Student: The target is V-type ATP synthase subunit F from unclassified Planctomycetota, or possibly one domain of it: MLKILAIVEPEIARGLRLSGVETRIAHSPTQVKDCLVETLRSKDCGIVIVDKAHVDSFNEGTKRLIEESSVPLVVPLPLNMKWSKDSDKGGDTYVKDMIRHAIGYHIKIK

The starting binder is a 75-residue minibinder: MEELRRRRRILREEVRRRGSPELLEAFDRESEEDIREYREAIRRGGSPRPLARLIAAIIAFMGIKYGKLIEEEEQ

In silico complex, binder last:
């Protein structure tokens, strides 16, 4: 069983919980950093999702710490994208780019 | 792959219960495409860490997107 934890704001947490993601609430980059460091130390989960915008604000030492962690694997995602039924941009494009990266498709002489 | 299907089923039930038939149809179409593409990434021998990041992104974005869309319909 893969345990996924997200350190997110309450609005984002509501949707994540619908798909079985455990959430911890944080309202600022500092709160996210503190919670993330605790989670890295405890190693209670396999994956930790965090808002990429918050991670982009961290100092280099903290960024290196999360990049080097393998358990948990820290996954920064752009969580504040706009969503709609007809959204053909934003999130759907981001996922498709991640798929291409995972299989190395990026280099198809694009 | 089993974990992605399990989480999809959990979310789908919320979309079915709380969302419109049109929203459920959109969810089914998008989630089936995501699962198909993830399966393809596995089949092509994608590396473990990129695959783990991919499954996390799929699960997270489906939950966030459809959680917001359900709430908008309920307003």
């Amino acid at each position: 069983m893969l345990k996924i934890l997200a350190i997110v704001e309450p609005e984002i947490a509501r949707g994540l919980r619908l798909s079985g993601v455990e959430t911890r609430i944080a309202h600022s980059p500092t709160q996210v950093k503190d919670c993330l460091v605790e989670t890295l130390r405890s190693k209670d989960c396999g994956i930790v999702i965090v808002d990429k915008a918050h991670v982009d604000s961290f100092n280099e030492g903290t960024k290196r710490l999360i990049e080097e962690s393998s358990v948990p694997l820290v996954v920064p995602l752009p969580l504040n994208m706009k969503w709609s039924k007809d959204s053909d941009k934003g999130g759907d494009t981001y996922v498709k780019d991640m798929i291409r990266h995972a299989i190395g498709y990026h280099i198809k002489i694009k | 792959m089993e974990e992605l299907r399990r989480r999809r089923r959990i979310l789908r039930e919320e979309v079915r219960r709380r969302g419109s038939p049109e929203l459920l149809e959109a969810f089914d179409r998008e989630s089936e495409e995501d699962i198909r593409e993830y399966r393809e990434a596995i089949r092509r021998g994608g590396s473990p860490r990129p695959l783990a990041r991919l499954i996390a992104a799929i699960i997270a974005f489906m939950g966030i997107k459809y959680g917001k869309l359900i709430e908008e319909e309920e307003q």

Where do they meet?

Tutor: Binder helix 3 lies across a hydrophobic target surface including I12, L16, V75, L77, W83 and V95. Helix 1 meets target L18 and S19, while helix 2 faces the target helix bearing D92, K96 and I99. Every structure and binding outcome here is computed, not measured. Each mutant is built on the incumbent, the best design so far, and compared with it.

Student: Binder E14 rests against target L18, while binder L23 has no lasting contact. True or false: E14D with L23R weakens predicted binding.

Tutor: True, it becomes weaker. D14 only grazes target L18, and R23 finds no partner. The shorter aspartate may cost some packing, though the mutations are not separated.

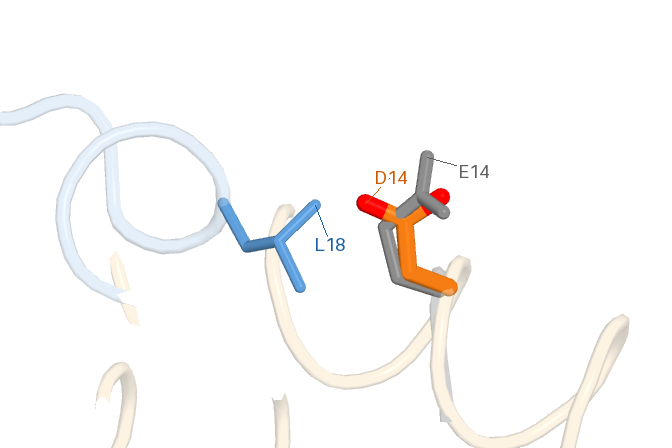
E14D beside target L18, with the old side chain gray, the new one orange and target residues blue, as in all close-ups. Here and below, any dashes link polar atoms that lie close in one sampled model; some don't hold up in repeat predictions, and the text doesn't count them.

Student: Is R5E with G46A favourable? Binder R5 is free of the target, and loop residue G46 brushes target A102.

Tutor: It is predicted to be neutral. Neither new residue makes steady contact, so there is probably little to gain or lose.

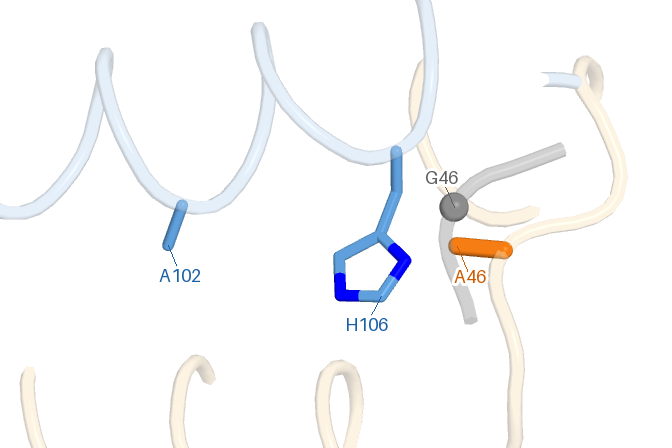
G46A with target A102 and H106.

Student: Binder F61 nestles among target L77, P78, M81, W83, Y94 and V95. Binder R49 touches target S70, while S20 and L23 have no partner. Should S20F, L23M, R49P and F61L count as a gain of binding?

Tutor: No, the predicted loss is large, with no reliable placement on the target. Leucine may underfill the ring's pocket, but proline could also disturb helix 3.

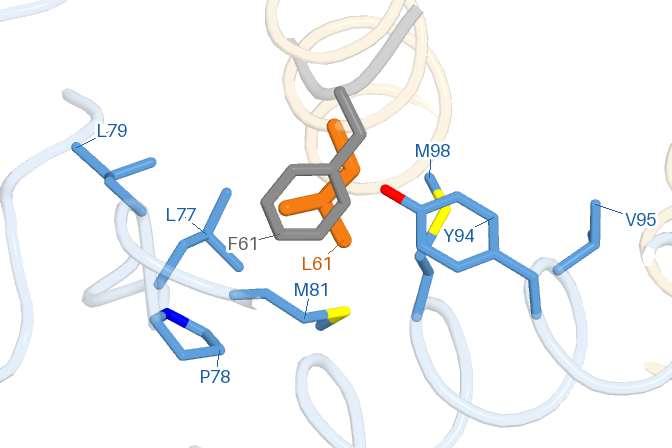
F61L with target L77, P78, L79, M81, Y94, V95 and M98.

Student: Does the R7H, R44E, P50E, K68Q mutant retain less affinity? Binder R7 hydrogen-bonds to the target backbone at L2, S19 and G20, and touches I4. Binder R44, P50 and K68 meet target I103, A102 and E11 respectively, the last through a salt bridge.

Tutor: No, predicted affinity is about the same. H7 keeps the bond to target S19 and touches V21, while the other new residues make only glancing contacts. The lost interactions seem dispensable or compensated.

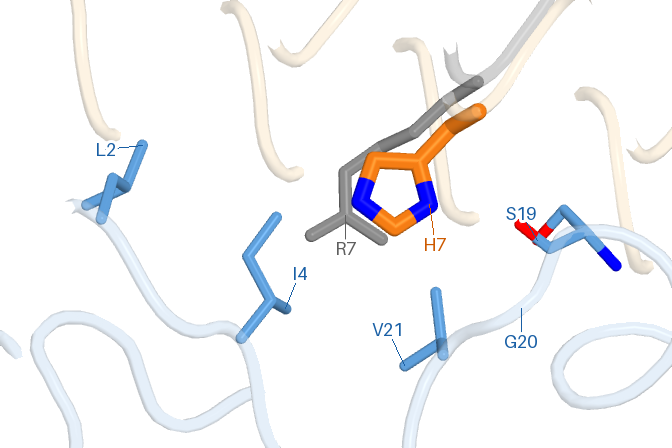
R7H with target L2, I4, S19, G20 and V21.

Student: Does R7H with I10L gain or lose affinity? Binder R7 has those backbone bonds, and I10 skims target L18.

Tutor: Neither; modelled affinity is conserved. H7 again bonds to target S19, and L10 leans on that serine. Keeping this bond may be enough.

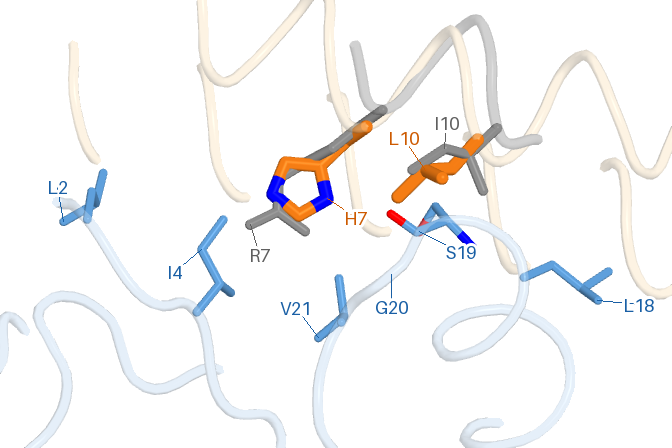
R7H and I10L with target L2, I4, L18, S19, G20 and V21.

Student: Binder E37 pairs with target K96 and touches I99, while binder E73 has no steady partner. Do E37L and E73Y tighten the hold?

Tutor: Seemingly not; the predicted grip stays similar. L37 meets target I99 and I109, perhaps offsetting the lost salt bridge with hydrophobic contact. Y73 stays unengaged.

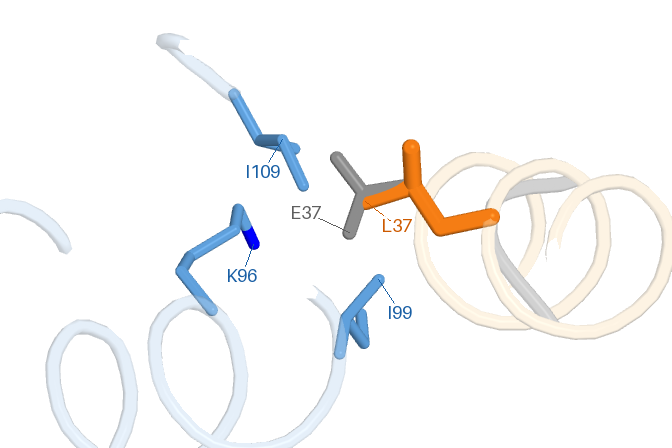
E37L with target K96, I99 and I109.

Student: Binder L23 lacks a partner, and G67 lightly touches target G15 and L18. True or false: L23Y with G67A weakens binding.

Tutor: True, the prediction is far weaker. Y23 reaches target K85, A67 keeps the light contacts, and helix 1 contacts shift. An added methyl might crowd the target helix, but the contacts do not explain so large a drop.

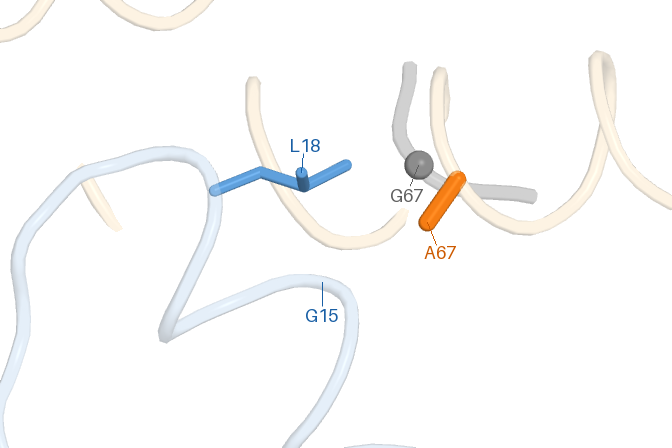
G67A with target G15 and L18.

Student: Are L11Y, R53K, F61Y and L69M favourable together? Binder L11 touches target L18 and S19, R53 lies on target L73 and V75, F61 fills its pocket, and L69 meets target K85.

Tutor: No, they are predicted to be unfavourable. Y11, K53 and M69 keep those partners. Y61 hydrogen-bonds to the backbone of target P78 but loses target M81 and Y94. Its hydroxyl may suit this hydrophobic pocket poorly, though it is not isolated.

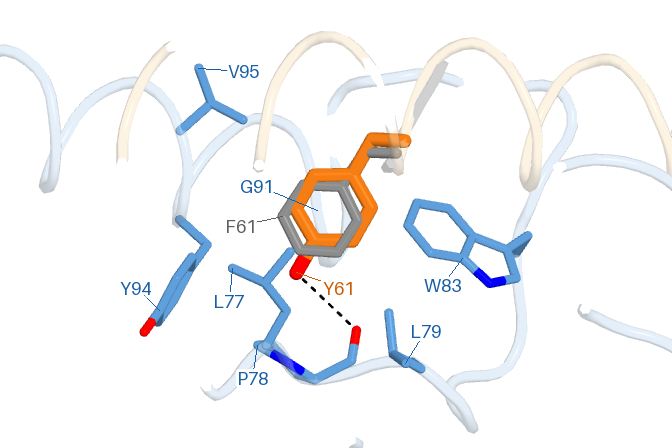
F61Y with target L77, P78, L79, W83, G91, Y94 and V95.

Student: Binder G46 brushes target A102, and binder A57 sits against target L77 and M98. Is G46F with A57L a gain of binding?

Tutor: No, it loses binding in the prediction. F46 adds target I103 and L57 adds target I99, but binder R49 and P50 lose their contacts and helix 2's salt bridges rearrange. The extra bulk may push the binder out of position.

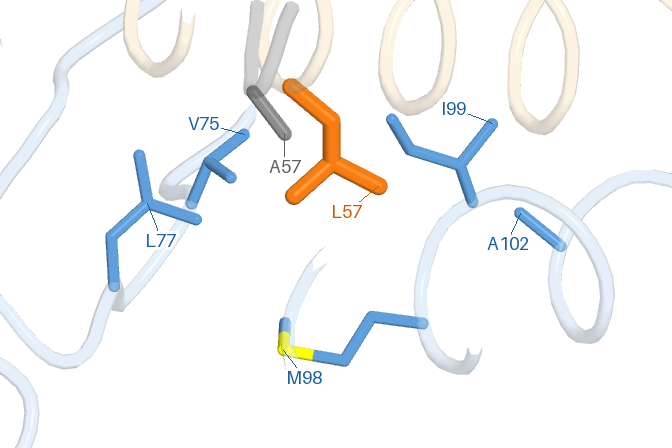
A57L with target V75, L77, M98, I99 and A102.

Student: Does the E14P, D34L, I64V, I70G mutant retain less affinity? Binder I64 fits among target I12, L16, L79 and W83. Binder E14 and, faintly, I70 touch target L18, while D34 grazes target V95.

Tutor: Yes, far less is predicted, and the binding arrangement is uncertain. Proline and glycine both tend to destabilize helices, so the fold may suffer. Valine cannot be singled out.

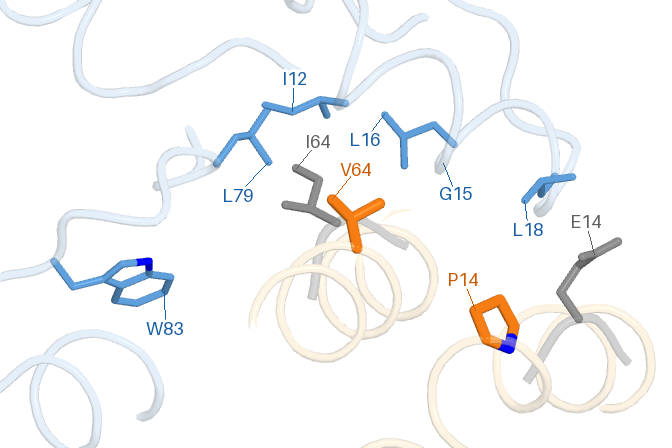
I64V and E14P with target I12, G15, L16, L18, L79 and W83.

Student: Binder E33 and E37 both pair with target K96, and E37 also touches I99. Binder A26 and Y66 lack steady contacts. Do A26E, E33R, E37K and Y66F gain or lose affinity?

Tutor: They gain predicted affinity, and this mutant becomes the incumbent. R33 forms a salt bridge with target D88, and K37 with target D92 while keeping I99. E26 meets target K85, F66 remains unengaged, and binder S47 gains a backbone bond to target A102. Positive charge plausibly complements the aspartates, but credit belongs to the set.

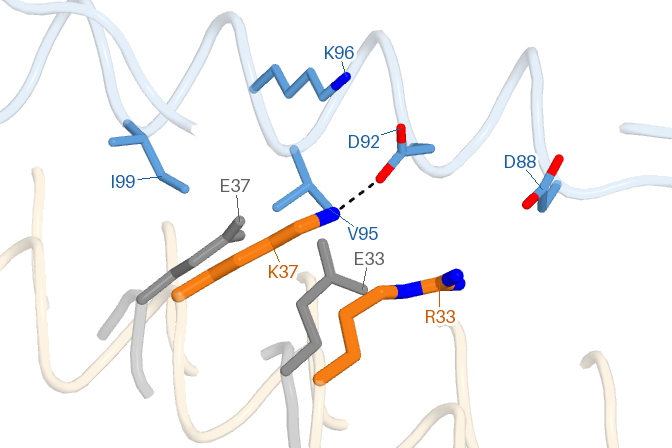
E37K and E33R with target D88, D92, V95, K96 and I99.

Student: Do E26Y, L54I, K65N and E71G tighten the hold? Binder E26, L54 and K65 touch target K85, I99 and W83 respectively, and binder E71 pairs with target R14.

Tutor: Seemingly not; the predicted grip loosens greatly, leaving no trustworthy pose. Removing charges while adding poorer helix formers to helix 3 may be responsible.

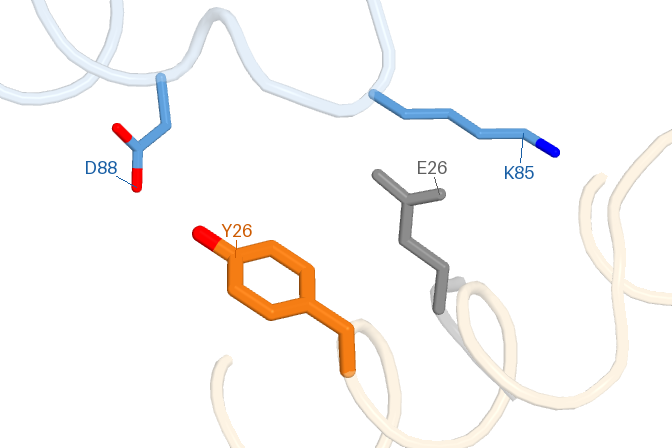
E26Y, laid onto the incumbent's pose, with target K85 and D88.

Student: Binder R33 pairs with target D88, and I64 occupies its hydrophobic pocket. True or false: R33E with I64R weakens binding.

Tutor: True, predicted binding falls sharply, and no placement is dependable. The starting design accommodates E33, so burying arginine's charge is the likelier problem, though both may contribute.

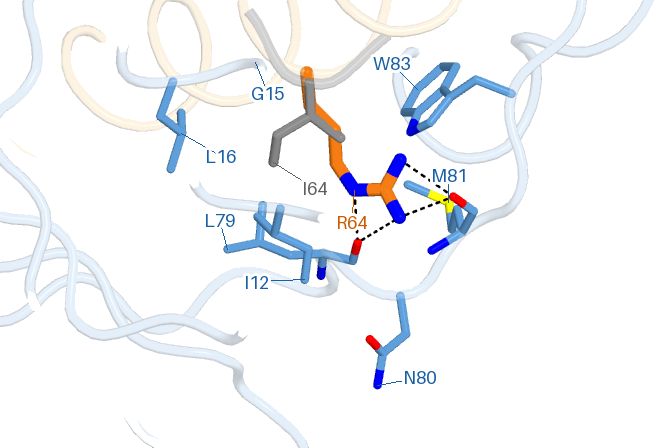
I64R with target I12, G15, L16, L79, N80, M81 and W83.

Student: Are R7H, G46A, P50D and I64V favourable? Binder R7 and I64 sit as before, G46 skims target A102 and I103, and P50 rests on A102.

Tutor: The prediction is neutral. H7 meets target S19 and V21, while A46 and D50 touch target A102. V64 keeps target I12 and W83 but loses L16 and L79. A smaller hydrophobic residue seems tolerable here, at least in this combination.

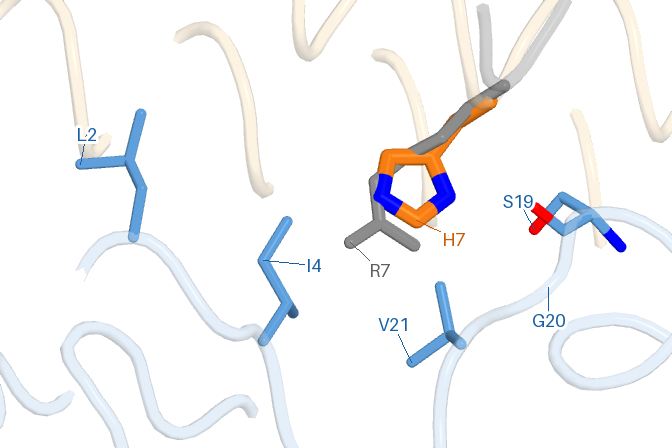
R7H with target L2, I4, S19, G20 and V21.

Student: Is R7H, E26L, G46A and K68E a gain of binding? Binder R7 and G46 have those same contacts, E26 touches target K85, and K68 meets target W83 and pairs with target E11.

Tutor: No, predicted binding is about level. H7 and A46 repeat their contacts, L26 keeps target K85, and E68 merely grazes target W83. The salt bridge to target E11 again looks dispensable.

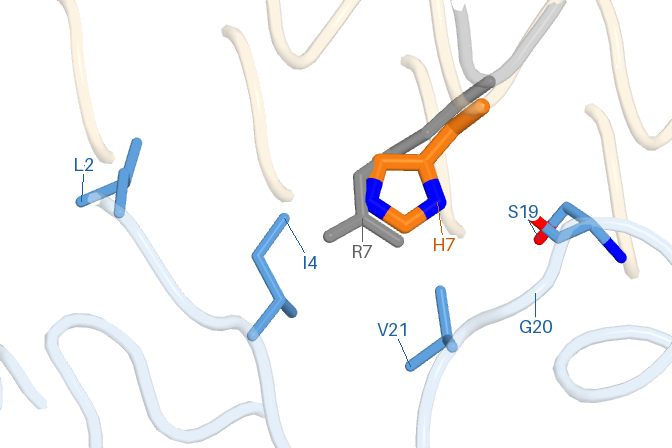
R7H beside target L2, I4, S19, G20 and V21.

Student: Binder F61 and I64 occupy neighbouring pockets flanking target W83. Does F61E with I64M retain less affinity?

Tutor: Yes, far less in the model. M64 keeps isoleucine's partners, whereas E61 retains only target W83 and sits near the like-charged target D92. Lost aromatic packing and charge repulsion are the probable causes.

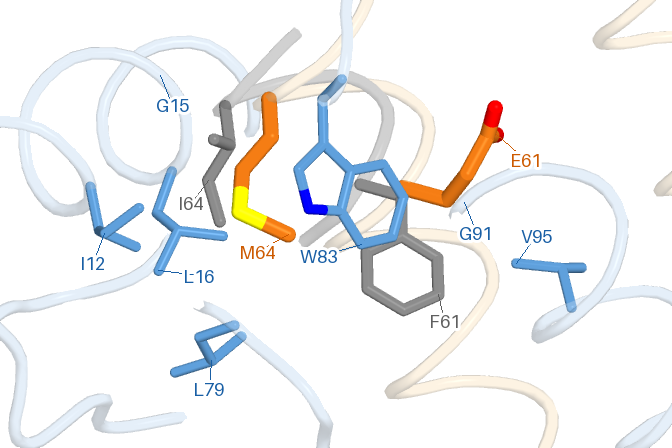
F61E and I64M with target I12, G15, L16, L79, W83, G91 and V95.

Student: Binder A41 lightly touches target I99 and I103, and K68 meets target E11 and W83. Does A41G with K68H gain or lose affinity?

Tutor: It loses much of its predicted affinity, with no credible pose. Mutants carrying Q68 or E68 hold level, so losing the salt bridge is an unlikely explanation. Glycine may loosen helix 2, or histidine may fit badly.

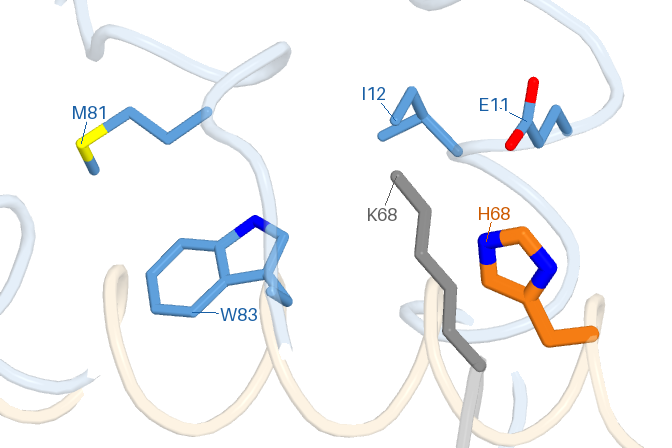
K68H, laid onto the incumbent's pose, with target E11, I12, M81 and W83.

Student: Do R7F, R49M, R53E and A56L tighten the hold? Binder R7 has its backbone bonds, and R49 bonds to target S69's backbone and touches S70. Binder R53 lies on target L73 and V75, and A56 against target I47, I49 and V75.

Tutor: Seemingly not; the modelled grip is far looser and the pose unresolved. Leucine may crowd the target's strands, and phenylalanine cannot donate arginine's hydrogen bonds, but neither effect is isolated.

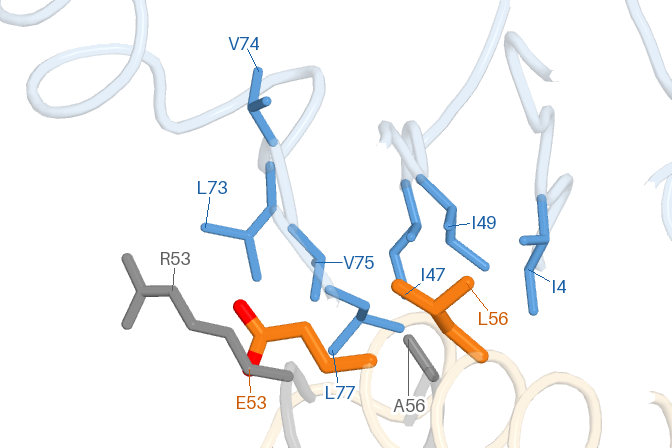
A56L and R53E, laid onto the incumbent's pose, with target I4, I47, I49, L73, V74, V75 and L77.

Student: Binder R6 has no steady contact, and R7 bonds to target L2, S19 and G20. True or false: R6F with R7H weakens binding.

Tutor: False, predicted binding is stronger, making this the incumbent. H7 bonds to target S19 and touches V21. F6 settles against target M1, as do binder E2 and E3, and E3 bonds to target L2's backbone. Other R7H mutants are neutral, which suggests a role for F6, though it never appears alone.

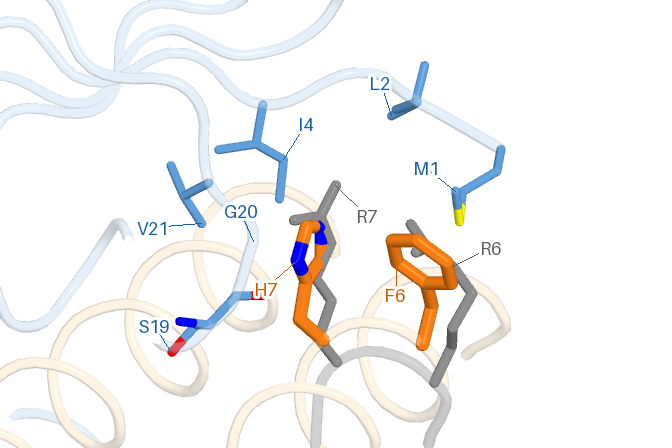
R7H and R6F with target M1, L2, I4, S19, G20 and V21.

Student: Which design is best overall?

Tutor: That one, carrying R6F, R7H, A26E, E33R, E37K and Y66F. Its interface is confidently modelled, and its predicted binding is far better than at the start: MEELRFHRRILREEVRRRGSPELLEEFDRESERDIRKYREAIRRGGSPRPLARLIAAIIAFMGIKFGKLIEEEEQ

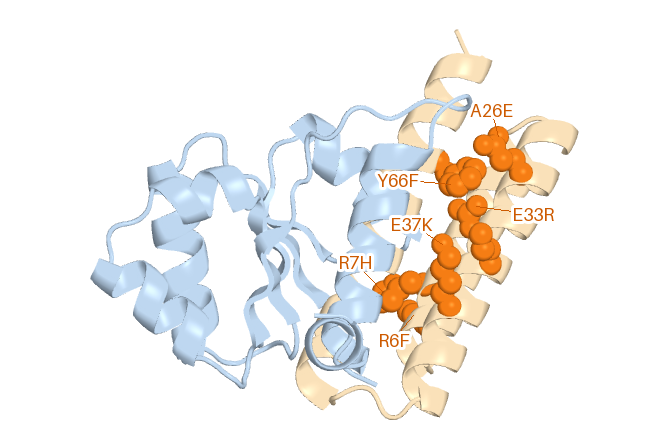
The final complex, with the target pale blue, the binder pale orange and side chains differing from the start as orange spheres.

Student: What does this target want from a binder?

Tutor: The predictions favour a hydrophobic core on binder helix 3: phenylalanine at 61, an aliphatic residue at 64, and small residues at 56, 57 and probably 67. On helix 2, they favour positive side chains at 33 and 37 near target D88 and D92; both pair with D92 in the final model. On helix 1, they favour a hydrogen-bond donor at 7 for target S19's backbone and an aromatic at 6 against target M1.

They argue against charge at binder 61 or 64, extra bulk at the close-fitting positions, and new proline or glycine within helices. Because the mutations come in groups, each preference remains an inference.